The target is an adenylyltransferase/cytidyltransferase family protein from an unclassified Desulfovibrio, and the sequence used may be just one domain of it. The site is a largely hydrophobic surface where β-strands meet helices, and the binder is a 126-residue nanobody.

Target sequence: MRIAMYPGTFDPLTNGHLSLIRRGCEVFDQIIVAVADNTPKRPLFSHEERVNMAREALKDEPRACVEPFSGLTVEYAAQRGAC

Starting binder: QVQLVESGGGPVEAGGSLRLSCAASGRTSDLYAMAWFRQAPGKEREFLSVLRWSDGSTSIADSVKGRFTMSRDPAKITVYLQMNGLKPEDTAVYYCAASSVFGDDDDGGFFVIHDWGQGTQVTVSS

Here is the predicted structure of the unmutated complex.
């Protein structure tokens, strides 16, 4: 089973992001869409709002799941890849 | 795809030291990070440390901070885990992992994929 992570701010998840995720699902068995809490820019939406919008946008894609994270992307990617 | 080979495990007395190695080969040009984990019998796999390949910076889990350190030899595409002050509780299979980027940054991001080594056994006797 091949799992990939797609980290980002997703403020909000766009059709461009959706296109990349769906193309990624042609290569990987599962994609974890990892929504970052921290951003150097002031986001339009709260972290919870961005996660909820991403989950709604991906509700018809069973090969993708949405997860929130905080802190360094490299740490989260390493720890989550344990699964 | 990155292939990973761990080495340096074995028996060691409590209070002793070991240095684990993990050599990466294959498609290493997109290497993003390398990491160490361990799994003791009947327990879940535990994160220990991660090294960001771009600058060599490291982060160590609090449970082993002060005893374990991570480093690399970029010419050999190899990472190390120096383990000092070993305790029987450190007995586990130690795994190396590599994270690689996949995709085109111009398309608004990149995917992170992971590869795993087969593990090396560390056994700390009291």
């Amino acid at each position: 089973m091949r799992i990939a992570m797609y980290p980002g701010t997703f403020d909000p998840l766009t059709n461009g992001h959706l296109s990349l995720i769906r193309r990624g699902c042609e290569v990987f068995d599962q994609i974890i869409v990892a929504v970052a809490d921290n951003t150097p820019k002031r986001p339009l939406f709260s972290h919870e709002e961005r996660v909820n919008m991403a989950r709604e946008a991906l509700k018809d894609e069973p090969r993708a799941c949405v997860e929130p994270f905080s802190g360094l992307t490299v740490e989260y990617a390493a720890q989550r890849g344990a699964c | 795809q990155v292939q990973l080979v761990e080495s340096g495990g074995g028996p060691v007395e409590a209070g002793g030291s070991l240095r684990l190695s993990c050599a990466a080969s294959g498609r290493t040009s997109d290497l993003y990070a390398m990491a160490w984990f361990r799994q003791a019998p009947g327990k879940e796999r535990e994160f220990l440390s991660v090294l960001r390949w771009s600058d060599g910076s490291t982060s160590i889990a609090d449970s082993v901070k002060g005893r374990f350190t991570m480093s690399r030899d970029p010419a050999k595409i190899t990472v190390y885990l120096q383990m000092n002050g070993l305790k029987p509780e450190d007995t586990a299979v130690y795994y190396c992992a590599a994270s690689s980027v996949f995709g085109d940054d111009d398309d608004g991001g990149f995917f992170v994929i992971h590869d795993w080594g087969q593990g090396t056994q560390v056994t700390v006797s009291s």

Residues are numbered sequentially along each chain, not by an antibody scheme. All structures and binding outcomes are computational estimates; none has been measured.

Initially, the binder's CDR1, CDR2 and framework meet the target helix running from T73 to A82, while CDR3 reaches the strand around M5 and the helix around G24. Each variant is made from, and compared with, the best design so far, called the template.

The I113F variant is predicted to bind about as well as the template. In CDR3, I113 lies against target A4 and F28, whereas phenylalanine, in a different pose, contacts I3 and M5 and forms a backbone hydrogen bond with I3. One hydrophobic arrangement apparently substitutes for another, and isoleucine is retained.

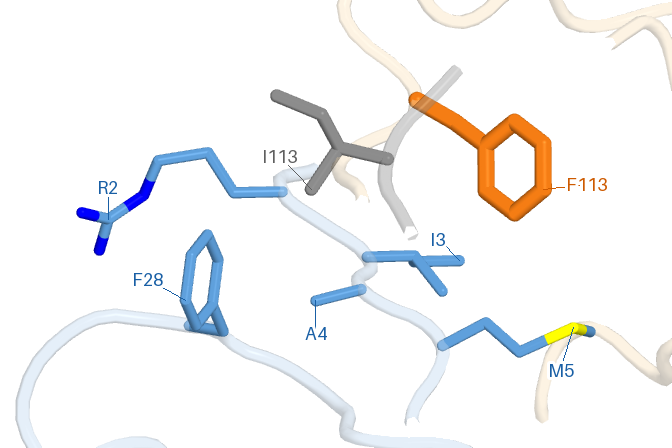
Binder mutation I113F, with the old side chain gray, the new one orange, and target residues including I3, A4, M5 and F28 blue. Each close-up shows one of several predicted models, with close polar atoms joined by dashes; the text goes by what most predictions agree on, which may be fewer bonds.

Swap in R52S and the binder is expected to bind much like the template, which stays unchanged. Arginine and serine alike only graze target V74, suggesting that this CDR2 side chain and its charge contribute little.

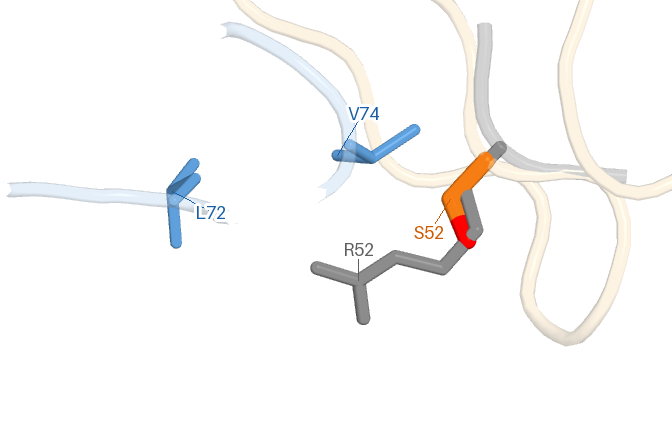
Binder mutation R52S near target L72 and V74.

Introduced together, F102V and H114N improve predicted binding. In CDR3, V102 keeps target F28 but loses V27, while N114 preserves the hydrogen bond to the backbone of target A77 and the contact with G81. Elsewhere, binder F47 gains target E75, and binder F110 replaces V112 against target P7. Neither mutation can be credited alone, and both enter the template.

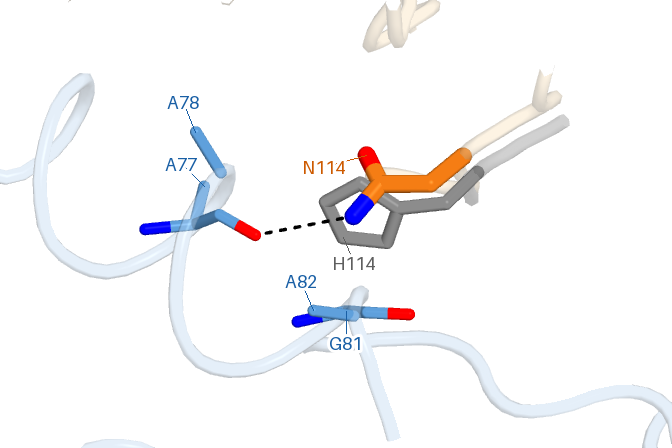
Binder mutation H114N beside target A77, A78, G81 and A82.

For the variant combining D104E and F110M, computed affinity rises above the template's. Position 104 has no stable target contact in either form. F110 rests on target P7, but M110 lies among A4, Y6, L20 and I31, a hydrophobic cluster that may suit its flexible chain. The pose shifts: binder F111 takes over the backbone hydrogen bond to target M5 from V112, which now meets target F28. The contacts point to methionine, although its effect is not isolated, and both mutations are kept.

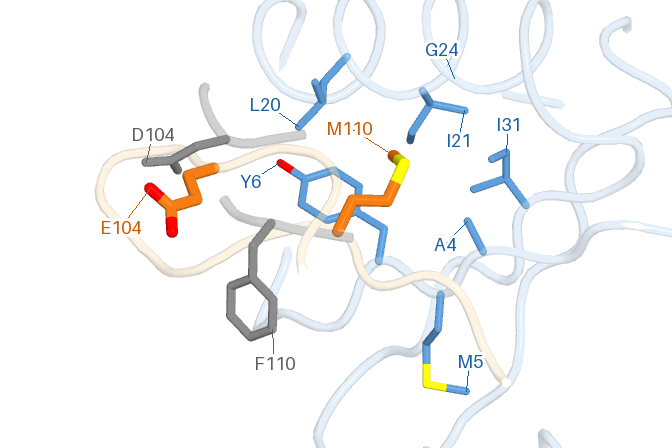
Binder mutations F110M and D104E, with target residues including A4, Y6, L20 and I31.

The binder bearing Y32D is predicted to engage the target far less tightly than the template does. Y32, in CDR1, lies against target V74 and hydrogen-bonds to its backbone. With aspartate, no reliable binding arrangement emerges; a short, charged side chain probably cannot replace either the ring or its hydroxyl.

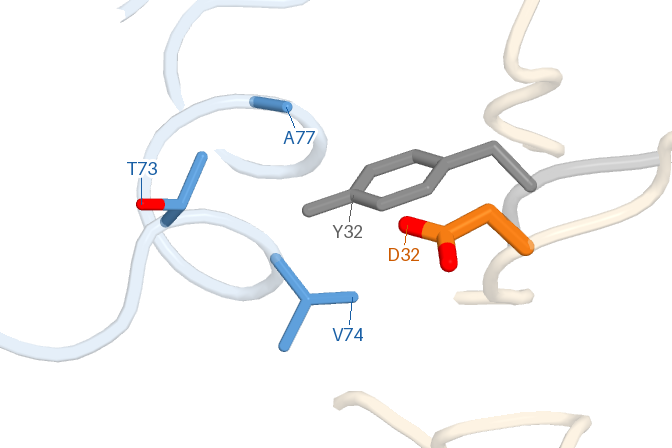
Binder mutation Y32D beside target T73, V74 and A77.

With Y32R and N114Y in place, the binder is expected to bind much worse. In the template, Y32 holds target V74, and N114 touches G81 while now hydrogen-bonding to the A78 backbone. The variant cannot be placed with confidence, so the cause could be the missing ring at 32, the added bulk at 114, or both.

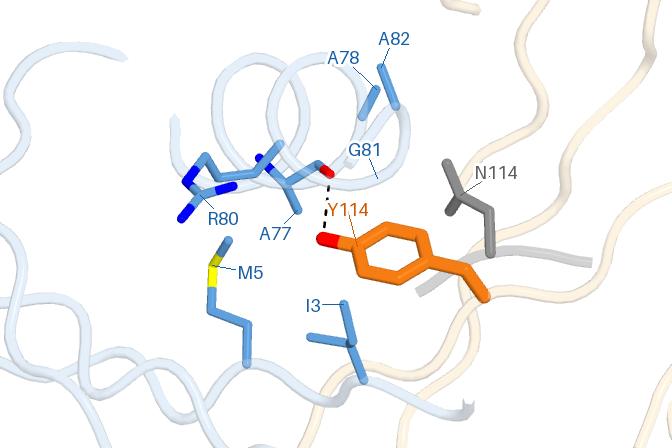
Binder mutation N114Y among target residues including A77, A78, R80 and G81.

The variant with V50R and G109S is predicted to bind far worse. In CDR2, V50 fits against target V74, E75 and A78; arginine forms a salt bridge with E75 but gives up the other two. S109 contacts target Y6, which glycine only brushes. The pose shifts, and binder Y32 and S59 lose their hydrogen bonds to the helix, so the new ion pair appears to be poor compensation.

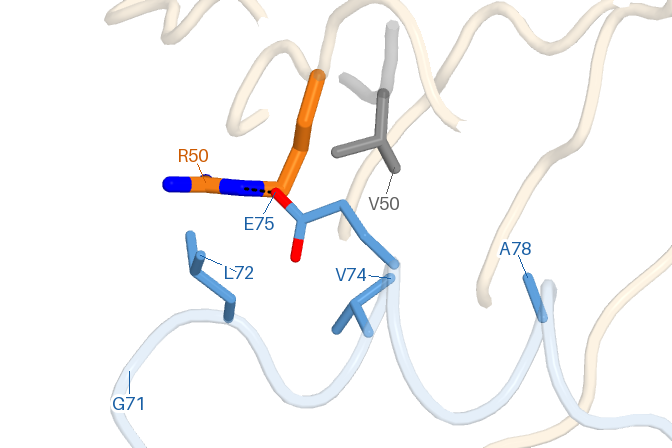
Binder mutation V50R near target L72, V74, E75 and A78.

Swap in F111Y and the result is a stronger predicted binder, which becomes the template. Both residues rest against target P7 and pair with M5 through the backbone. The added hydroxyl has no evident partner, so the contacts do not explain the gain.

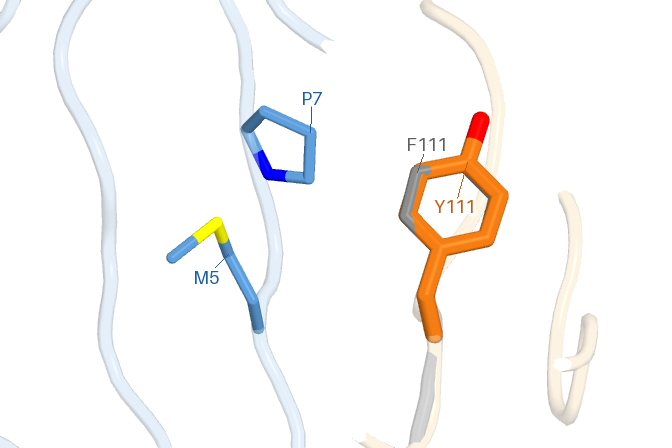
Binder mutation F111Y beside target M5 and P7.

Introduced into this template, Y32D again severely impairs predicted binding. The tyrosine still contacts target V74 and bonds to its backbone, and the aspartate variant again has no dependable pose. Y111 evidently does not make Y32 dispensable.

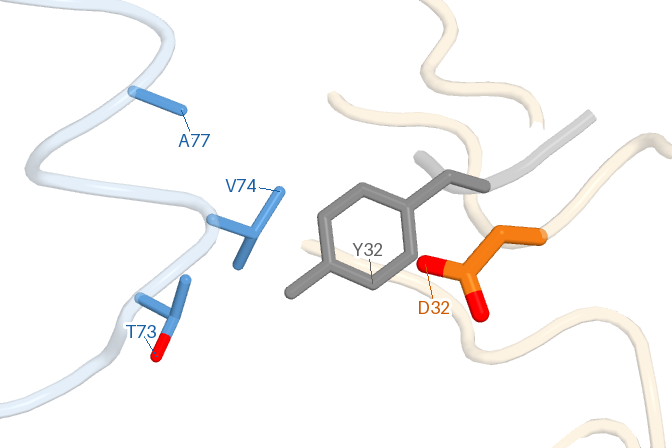
Binder mutation Y32D with target T73, V74 and A77.

For the variant combining Y32L and V112K, computed affinity falls far below the template's. Leucine keeps contact with target V74, but its side chain cannot supply the hydrogen bond. Lysine, like valine, touches target F28, though it brings a charge to a nonpolar patch. Binder V50 and S59 also lose some packing against the helix. Either mutation could be responsible.

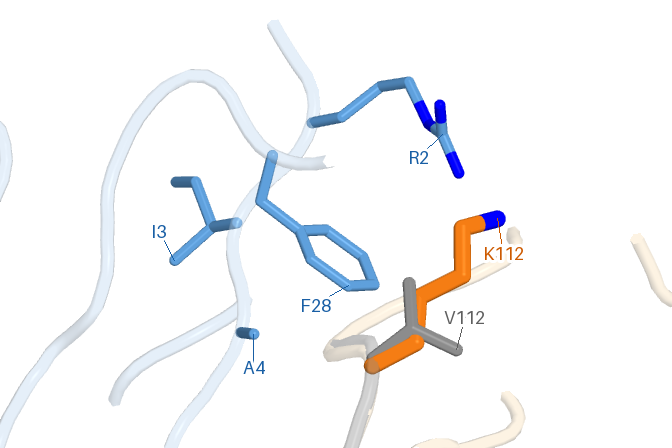
Binder mutation V112K near target R2, I3, A4 and F28.

The binder bearing I113P is modelled as engaging the target far less tightly. In the current template, I113 forms a backbone hydrogen bond with target I3 and bridges the strand (I3, M5) and the helix (A77, R80, G81). Proline instead touches R2, I3 and F28. It has no backbone NH to donate, which probably explains the missing hydrogen bond, and it no longer reaches the helix.

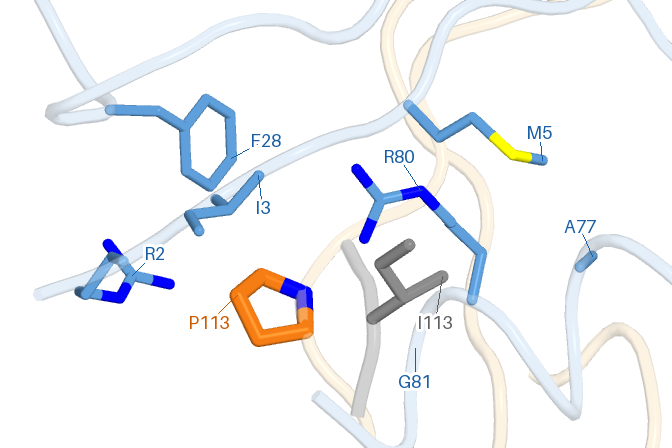
Binder mutation I113P among target residues including I3, M5, F28 and A77.

With S59N and I113V in place, the binder is expected to bind much worse. S59, in CDR2, hydrogen-bonds to target E75, whereas asparagine touches L72 instead. V113 preserves the backbone bond to target I3, but the shorter side chain loses A77 and R80. Both mutations plausibly loosen the hold on the helix, in unknown proportions.

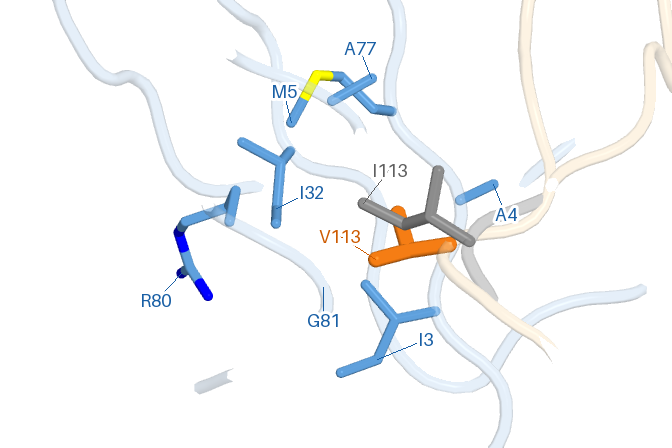
Binder mutation I113V among target residues including I3, M5, A77 and R80.

The V102F variant is predicted to bind better than the template. Valine reaches only target F28, while the restored phenylalanine covers G24, V27 and F28; binder F47 also gains contact with target E75. The larger ring seems to fill this hydrophobic patch more fully, and it is carried forward. This hints that the earlier paired gain owed more to H114N, although the surrounding loop has since changed.

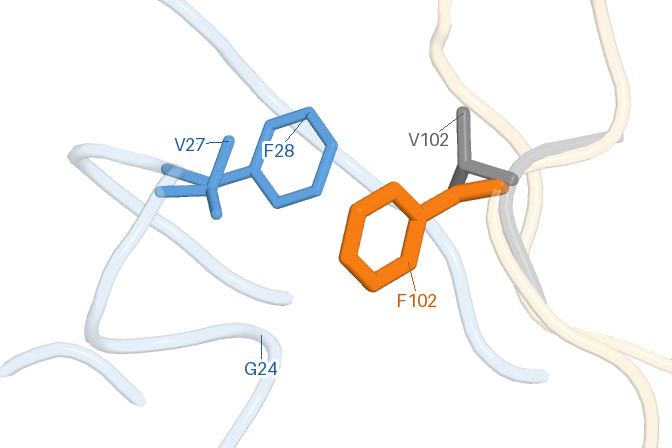
Binder mutation V102F beside target G24, V27 and F28.

Swap in A35V and predicted binding ends up weaker. A35, in CDR1, scarcely reaches target A78, and valine makes firmer contact. However, binder F37 loses target A78 and Q79, and binder F47 trades E75 for A78. The extra bulk seems to displace neighbors that already fit well.

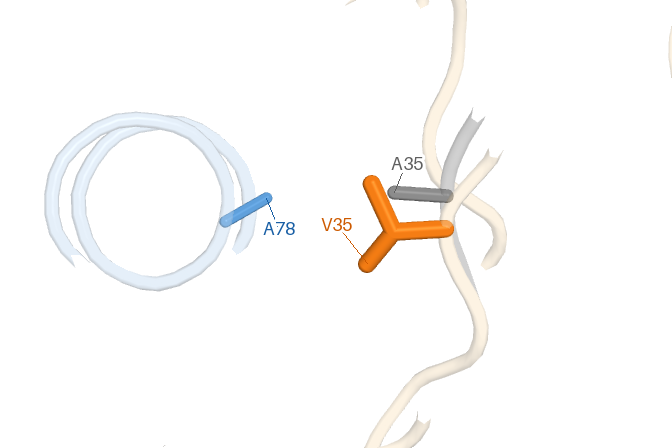
Binder mutation A35V beside target A78.

Introduced together, Y32D and Y111E greatly impair predicted binding. Carboxylates replace the rings that lie against target V74 and P7, and no trustworthy pose results. Since Y32D is already very damaging alone, this variant says little about glutamate at 111.

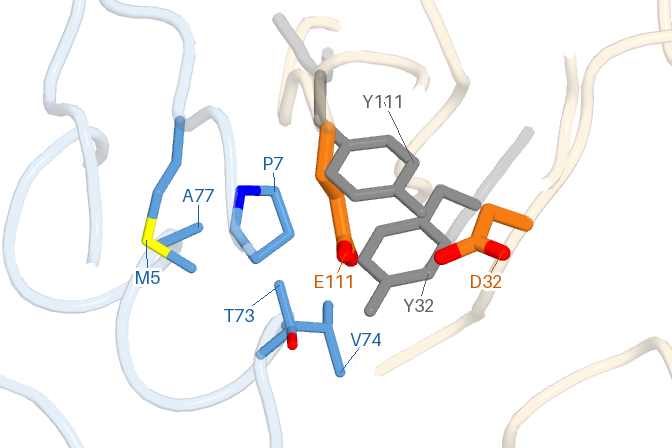
Binder mutations Y111E and Y32D, with target M5, P7, T73, V74 and A77.

For the variant combining S59M and F102L, computed affinity drops sharply. Methionine touches target E75 without serine's hydrogen bond, and leucine keeps F28 but loses G24 and V27. Binder V50 and I113 also lose their respective contacts with target V74 and A77. New contacts from binder N114 to target M1 and I3 apparently fail to compensate, and the cost cannot be assigned to one mutation.

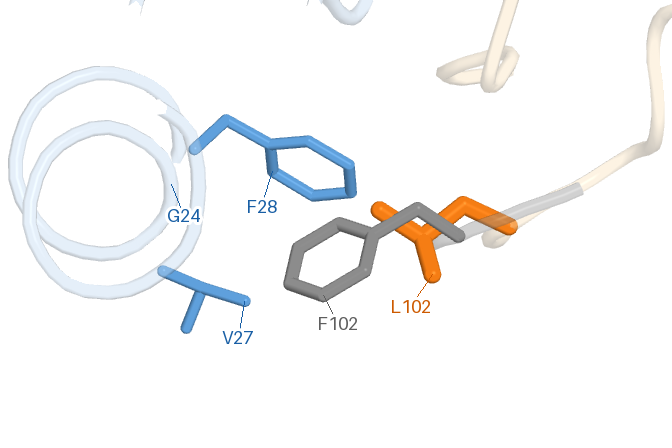
Binder mutation F102L beside target G24, V27 and F28.

The binder bearing Y32G and D105S is predicted to engage the target far less tightly. Glycine removes the side chain that holds target V74, while serine replaces a CDR3 aspartate that contacts and hydrogen-bonds to target Y6. The pose is too uncertain to interpret. The result matches the other replacements of Y32 and leaves the role of D105 unresolved.

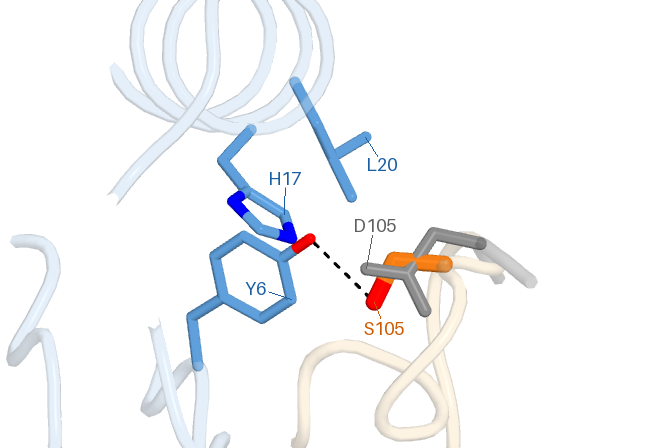
Binder mutation D105S near target Y6, H17 and L20.

The best design is the template left by V102F. It differs from the start by D104E, F110M, F111Y and H114N, has a confidently modelled interface, and is predicted to bind far better than the starting binder.

Final binder: QVQLVESGGGPVEAGGSLRLSCAASGRTSDLYAMAWFRQAPGKEREFLSVLRWSDGSTSIADSVKGRFTMSRDPAKITVYLQMNGLKPEDTAVYYCAASSVFGEDDDGGMYVINDWGQGTQVTVSS

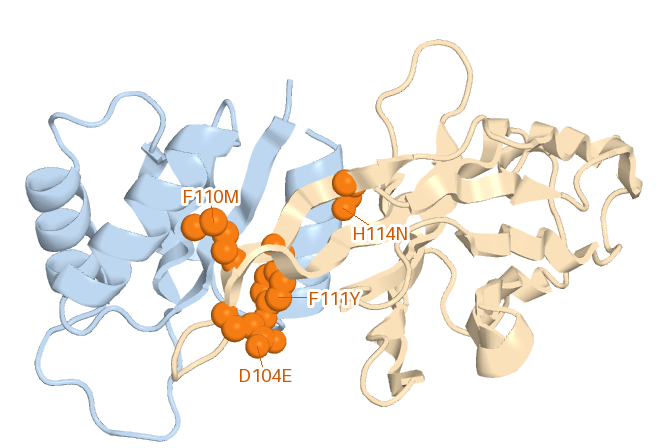
The final complex, with the target pale blue, the binder pale orange, and side chains that differ from the start shown as orange spheres.

The predictions favor a binder that holds two parts of this target at once. Against the helix bearing V74 and E75, they favor tyrosine at binder position 32, which offers both a ring and a hydrogen bond; every variant lacking it fares far worse. Small residues suit the nearby binder positions: alanine at 35, valine at 50 and a hydrogen-bonding serine at 59. Framework F37, F47 and W116 add aromatic packing, and N114 bonds to the helix backbone.

Across the target's strand and adjoining hydrophobic patch, the predictions favor a CDR3 that combines backbone pairing with nonpolar side chains. Binder Y111 and I113 pair with target M5 and I3, and the isoleucine also reaches the helix. Binder M110 occupies the cluster around target L20, while F102 and V112 cover target F28. Support for the choices at 50, 59, 110, 112 and 114 comes only from paired mutations and is less certain.

The changes to avoid are replacing Y32, putting proline at 113, crowding position 35 and, more tentatively, shortening well-packed side chains or adding charge at 50 or 112. An extra contact, even a salt bridge, brings no predicted benefit here when it comes with the loss of the surrounding fit.